The target is PTS lactose/cellobiose transporter subunit IIA, from the Terrabacteria group.

Target sequence: MVDLQIENIMQIIANAGNAKSEGMEALQYAKKGEFTSAHEHLESANNSLTQAHNAQTKLLSEEASGTKFEVNLITIHSQDHLMNAITFIDLVTEIISILEEKKS

Starting nanobody, numbered sequentially along the chain: QVQLVESGGGLVQPGGSLRLSCAASGFNFKLYPMYWVRQPPGKGLEWVSGITSSKGTTIYADSVEGRFTIIRDNDKKMVYLQMTSLKTEDTAVYYCAKGSVFSEDGFLVYEGQGTQVTVSS

Co-folded model of the target and the binder:
């Protein structure tokens, strides 16, 4: 039987990691002034965050309907990954916006 | 400064349709994913839908999938929520939100005053 909690937790971790990787790529392209590539990588990062958010939303929905989840280190770790990735991408987005504005 | 202004709410019968609008300003709109959330009477905020910055990759809460459509117009800095086949449980204040940093519970950082949708016979 597939454990839905573990499946969603792994999706959060994997997608948060990919988002951070894509965000760093976007930043490197923006530093070179290659904003089309920067925007493409930023979009890929945001797609990954959307998937992580979907997995997080499924966990929240199940808890609201009465499912009791065990709080353990892996579950907590997934939340760390998600929050860090969200913060990182928000900052990268602002940096890219600043770099793009100064170029003009 | 970030501003989000929702509109288009109203009273509608079950099975009806509404289109909500959100006007955004004060940030580089095209770079950020955008979201709709809602607050049913006496309940907390509930995530509804999201859309990414470019190709329009969309996601929906299970309860609205197939009935609601999120759309963005980067040139006009607008986000829309096309709602069809409305049910009484869709009654809520609907908020537009910019992609955000805060909250393990999916709380929103930037939201407007919201727009009331009431689905009633």

All structures and binding outcomes here are computational predictions, and none was measured.

## Variant 1: S54L

S54L was predicted to leave the stability of the complex essentially unchanged. Leu54 kept the backbone hydrogen bond to target Glu43 and lay against His39, Glu40 and Glu43, but the side-chain bonds from binder positions 53 and 54 to Glu43 disappeared. Binder Lys55 gained a backbone bond to that glutamate, and Phe102 reached target His53. Gains and losses may have cancelled, and the starting design remained the reference.

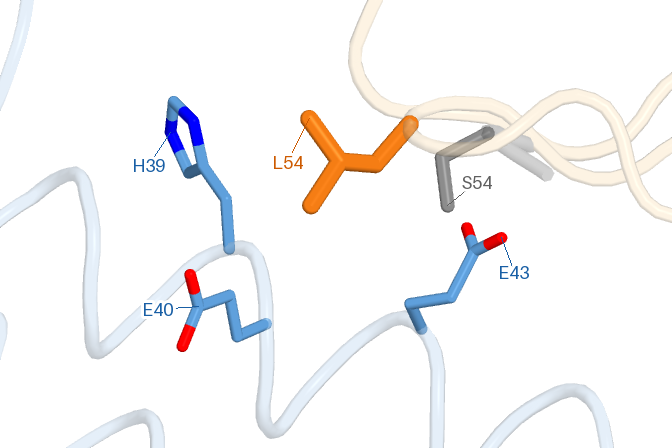
S54L beside target His39, Glu40 and Glu43, with the old side chain gray, the new one orange and target residues blue. Dashes in these pictures mark polar contacts in a single prediction; the text goes by what most predictions agree on, which may be fewer bonds.

## Variant 2: S53L+G56R

S53L+G56R was predicted to destabilize the complex. Binder Ser53 had hydrogen-bonded to target Glu43, while Gly56 had no stable partner. A leucine side chain cannot donate such a bond, but the variant could not be placed reliably, so the cause stayed uncertain.

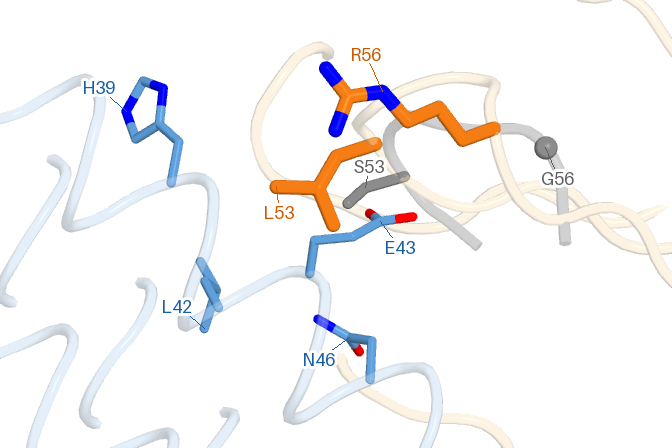
S53L and G56R with target His39, Leu42, Glu43 and Asn46.

## Variant 3: S54L+G99R+E104T

Together, S54L+G99R+E104T were predicted to stabilize the complex, and all three entered the reference. Leu54 repeated its earlier trade around target Glu43, and binder position 104 made no lasting contact before or after. Where Gly99 had only grazed target Asp90, Arg99 formed a salt bridge with it, hydrogen-bonded to Asn46 and rested on Leu49 and Ile86. That made the arginine a plausible contributor, though it was not tested alone.

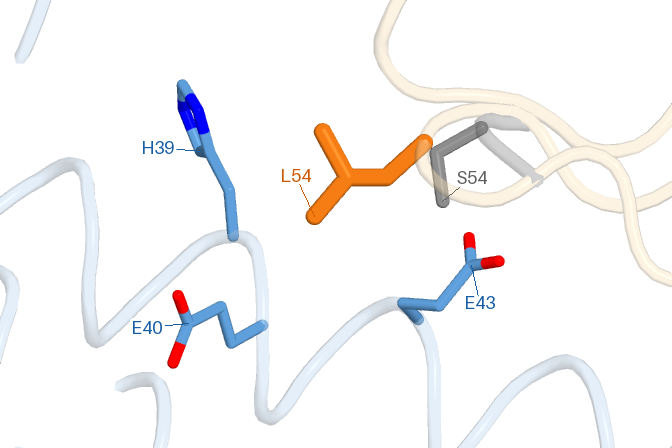
S54L against target His39, Glu40 and Glu43.

## Variant 4: L31R+Y32F+T52Q

For L31R+Y32F+T52Q, the prediction was strong destabilization, with no dependable binding geometry. Binder Leu31 had nestled among target His39, Leu42, Thr93 and Ser97, while Tyr32 and Thr52 had hydrogen-bonded to target Glu94 and Glu43, respectively. The added charge at 31, the missing hydroxyl at 32 or the longer side chain at 52 could each have been responsible.

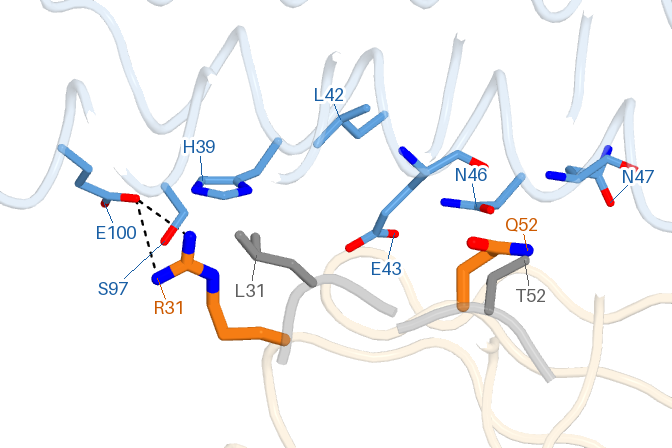
L31R and T52Q with target His39, Leu42, Glu43, Asn47 and Ser97.

## Variant 5: P33H

P33H alone was predicted to destabilize the complex severely. Binder Pro33 had sat against target Asn46, and no trustworthy arrangement emerged with histidine. The larger ring may not fit against this helix, or the loop may depend on proline's rigidity.

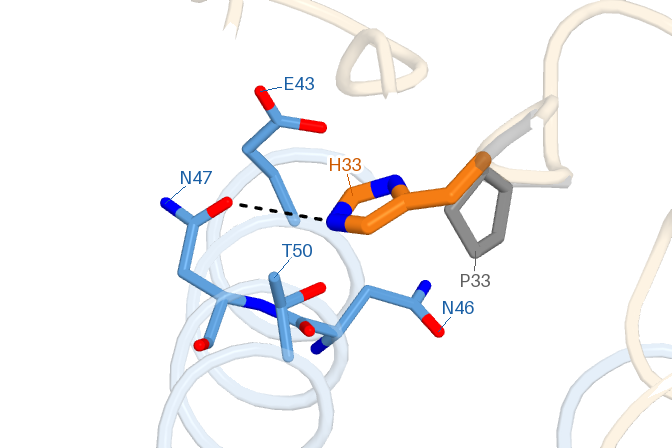
P33H near target Glu43, Asn46, Asn47 and Thr50.

## Variant 6: N28S+L31R+L54I

N28S+L31R+L54I was predicted to destabilize the complex greatly. The new contacts could not be established, but the changes put at risk binder Asn28's hydrogen bond to target Ser97 and the packing of both leucines around target His39. L31R was shared with variant 4, which cast suspicion on it without isolating it.

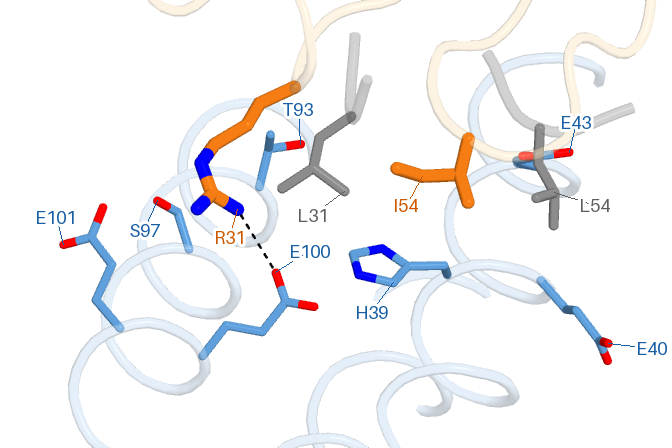
L31R and L54I with target His39, Glu40, Glu43, Thr93 and Ser97.

## Variant 7: T52S+R99G+S103L

With T52S+R99G+S103L, predicted stability hardly moved, and the reference stood. Ser52 kept the hydrogen bond to target Glu43 but lost threonine's packing, and Leu103 only brushed target His53. All of Arg99's contacts vanished, as did some packing by binder Ile59 and Val101. However, binder Ser100 now met target Ile86, and Phe102 met target Leu49 and His53. The loop apparently could cover this surface without Arg99.

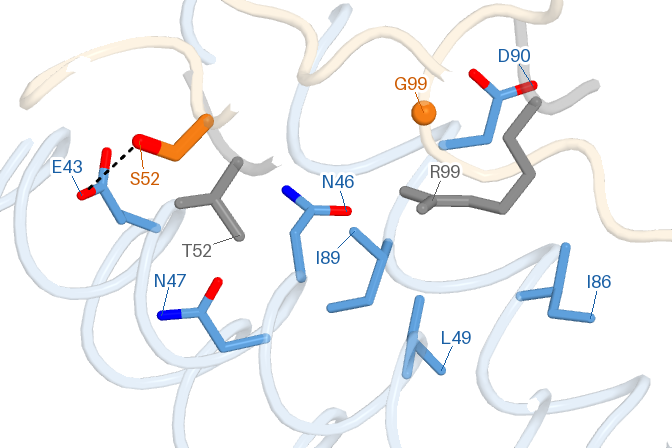
R99G and T52S with target Glu43, Asn46, Leu49, Ile86 and Asp90.

## Variant 8: N28L+P33H+I59H

A large destabilization was predicted for N28L+P33H+I59H, which could not be positioned with confidence. Binder Asn28 had bonded to target Ser97, and Ile59 had lain on target Thr50 and Asn54. Since P33H had been so damaging alone, this said little about the other two changes.

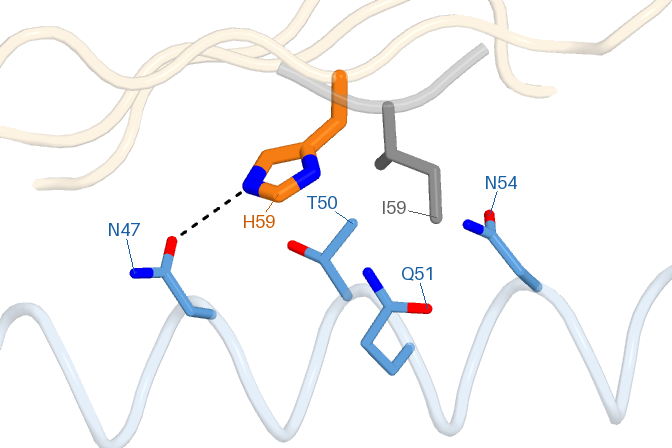
I59H near target Asn47, Thr50, Gln51 and Asn54.

## Variant 9: S103L+F107Y

S103L+F107Y was predicted to be neutral and was not kept. Binder position 103 still had no steady partner. Phe107 had touched target His53 and Ile86, whereas Tyr107 spread over Gln56, Leu82, Met83 and Ile86. The broader footprint brought no evident benefit.

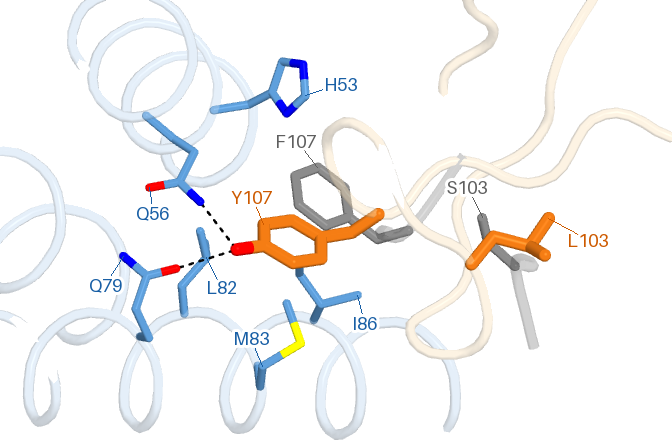
F107Y and S103L with target His53, Gln56, Leu82, Met83 and Ile86.

## Variant 10: T57K+R99S+F107Y

T57K+R99S+F107Y was predicted neither to stabilize nor to destabilize the complex appreciably. Lys57, like threonine, only skimmed target Glu43 and Asn47, and this time Tyr107 found no lasting contact. Ser99 replaced arginine's salt bridge and other contacts with a hydrogen bond to target Asp90. Arg99 again looked replaceable, although it stayed in the reference.

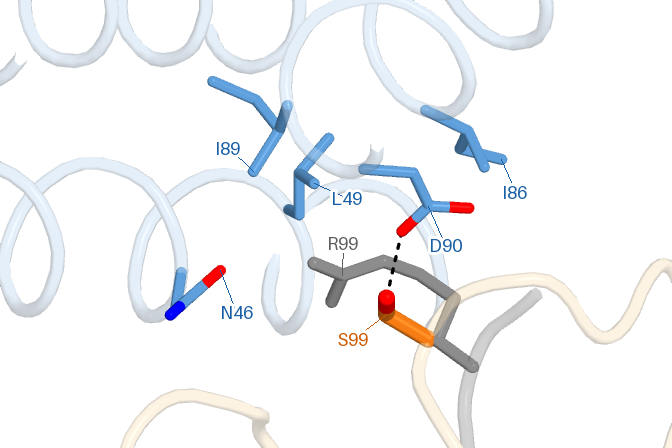
R99S with target Asn46, Leu49, Ile86, Ile89 and Asp90.

## Variant 11: S100R

S100R was predicted to stabilize the complex and was carried forward. Ser100 had scarcely reached target Asp90, but Arg100 lay across Leu49 and Ile86 and hydrogen-bonded to Thr50. Arginine probably suited this site because its aliphatic stem could cover nonpolar residues while its tip found a polar partner.

The nanobody also shifted. Its Lys30 backbone and Ser53 gained hydrogen bonds to target His39, Leu31 exchanged target Thr93 for Ile96, and Arg99 let go of target Asn46 and Ile86. Some of the benefit may have come from this reseating.

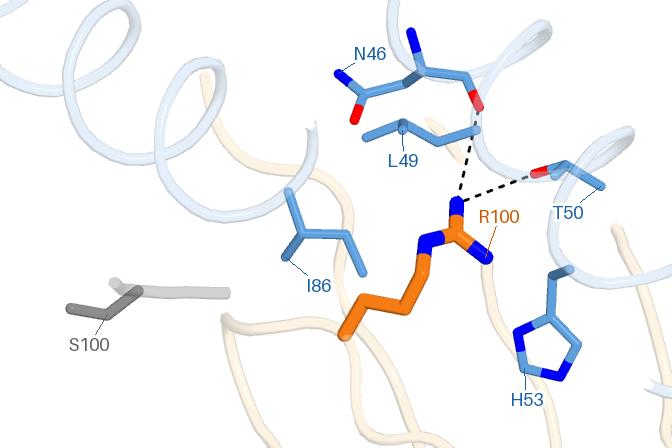
S100R with target Asn46, Leu49, Thr50, His53 and Ile86, the old binder superimposed on the new pose.

## Variant 12: S53L

On its own, S53L was predicted to destabilize the complex. Leu53 gained packing against target Leu42, Glu43 and Asn46 and a backbone bond to Glu43. Yet target His39 lost its hydrogen bonds to both binder Ser53 and the Lys30 backbone. Those polar links seemed to be worth more than the added packing.

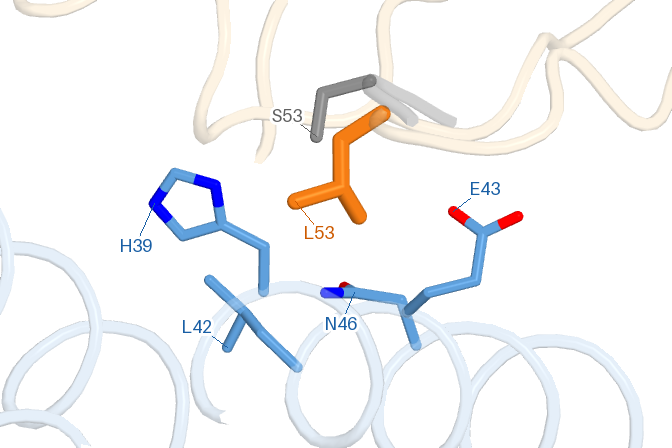
S53L beside target His39, Leu42, Glu43 and Asn46.

## Variant 13: L31I+S103L

The pair L31I+S103L was computed to be destabilizing. Leu103 made fuller contact with target Leu60, while Ile31 touched target Thr93 instead of Ile96. Target His39 lost its bonds to binder Lys30 and Ser53, along with Leu54's packing. Isoleucine branches closer to the backbone than leucine, which may have altered how the loop sat.

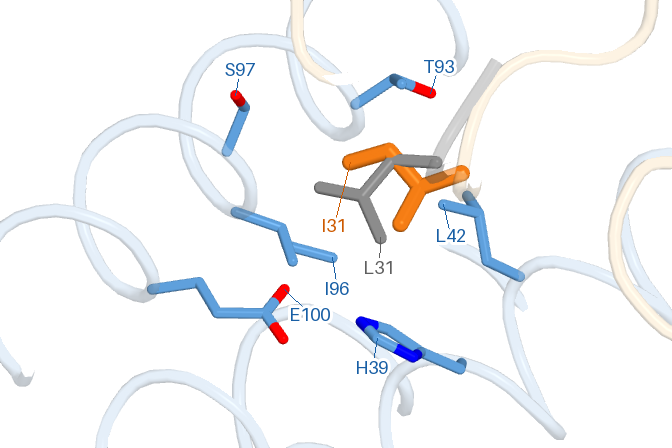
L31I among target His39, Leu42, Thr93, Ile96 and Ser97.

## Variant 14: L31I+G56R+S103L

L31I+G56R+S103L was also predicted to destabilize the complex. Despite its complementary charge, Arg56 remained at the fringe of target Glu43. Leu103 again reached target Leu60, Ile31 again missed target Ile96, and the same hydrogen bonds to target His39 were absent.

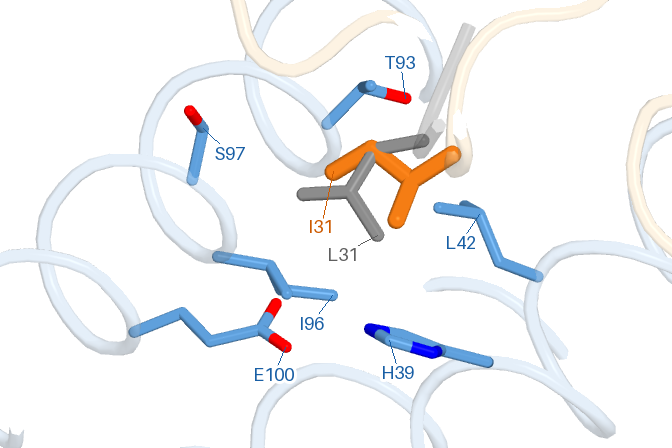
L31I with target His39, Leu42, Thr93, Ile96 and Ser97.

## Variant 15: L31I+G56R+T104E

Destabilization was predicted for L31I+G56R+T104E. Glu104 gave up threonine's contact with target Leu60, and Arg56 stayed peripheral. Ile31 once more traded target Ile96 for Thr93, with the same bonds to His39 lost. As the change common to these three variants, L31I was the likeliest cause.

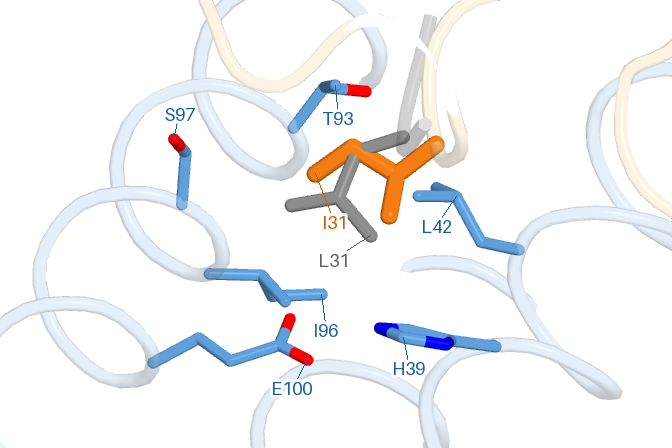
L31I near target His39, Thr93, Ile96, Ser97 and Glu100.

## Variant 16: T104E

By itself, T104E made little predicted difference, so Thr104 stayed. The contact with target Leu60 disappeared without other losses and seemed dispensable. This pointed to the other changes in variant 15, particularly L31I.

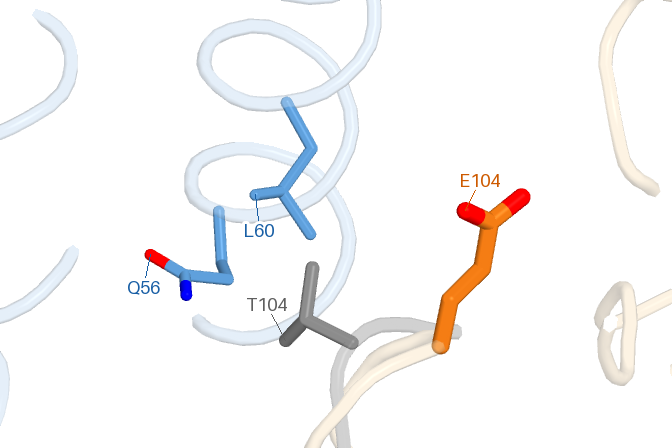
T104E beside target Gln56 and Leu60.

## Variant 17: T52S+R99G+F102P

T52S+R99G+F102P was predicted to destabilize the complex sharply, leaving no credible placement. In the reference, Thr52 bonded to target Glu43, Arg99 only grazed target Asp90, and Phe102 covered target His53, Leu82, Met83 and Ile86. The first two changes had been tolerated in variant 7, albeit before the nanobody shifted. Proline was therefore the main suspect, since it would both shrink the hydrophobic cover and constrain the loop.

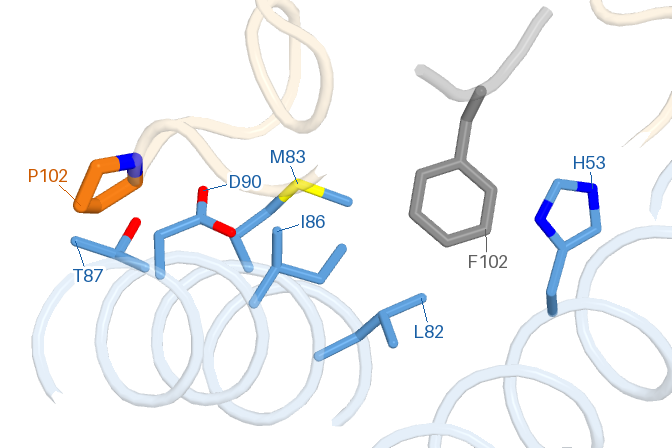
F102P with target His53, Leu82, Met83 and Ile86, the variant superimposed on the earlier design's pose.

## Variant 18: I59M+F102L

I59M+F102L was predicted to stabilize the complex and became the reference. Met59 retained the contact with target Thr50 and extended to His53. Leu102 kept target His53, Leu82 and Ile86 while releasing Met83, so an aromatic ring was not required there. The two side chains may have fitted more comfortably around His53, but their contributions could not be separated.

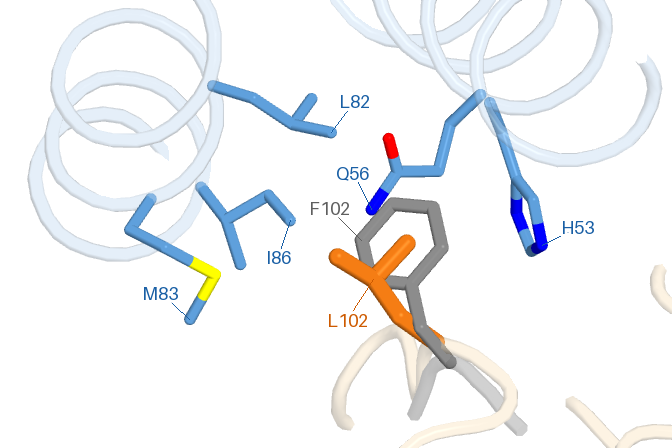
F102L with target His53, Gln56, Leu82, Met83 and Ile86.

## Variant 19: T57S

T57S left predicted stability about where it was and was not adopted. Both side chains made only glancing contact with target Glu43 and Asn47, so the lost methyl group probably had little to do.

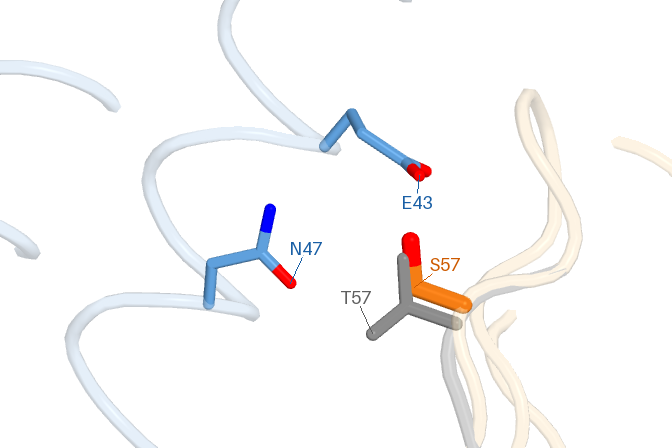
T57S near target Glu43 and Asn47.

## The final design and what the target favors

The best design was variant 18, carrying S54L+I59M+G99R+S100R+F102L+E104T. It was predicted to form a far more stable complex than the starting nanobody, with moderate confidence in the modelled interface.

Final sequence: QVQLVESGGGLVQPGGSLRLSCAASGFNFKLYPMYWVRQPPGKGLEWVSGITSLKGTTMYADSVEGRFTIIRDNDKKMVYLQMTSLKTEDTAVYYCAKRRVLSTDGFLVYEGQGTQVTVSS

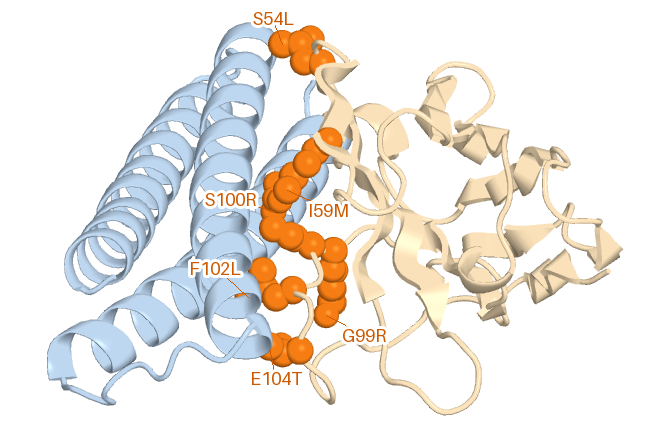
The final complex, with the target pale blue, the binder pale orange and side chains that differ from the start as orange spheres.

The predictions favored a binder that covered the helical surface around target Leu49, His53, Leu82 and Ile86 while satisfying nearby polar groups. Binder Arg100, the only gain traced to a single change, did both, and in the final model hydrogen-bonded to target Thr50, His53 and the Asn46 backbone. Hydrophobic Met59 and Leu102 were favored as a pair alongside it.

Around target His39 and Glu43, the preferred binder had leucine at 31, compact proline at 33 and small hydroxyl side chains at 52 and 53, with backbone bonds from 54 and 55. Binder Tyr32 and Lys98 engaged target Glu94, and Asn28 and Lys30 engaged target Glu100, although none of these was tested alone. Binder positions 57, 99, 103, 104 and 107 appeared more tolerant.

The predictions argued against histidine at binder position 33 and leucine at 53 and, less directly, against isoleucine or arginine at 31 and proline at 102. Extra packing was not favored when it cost the hydrogen bonds to target His39.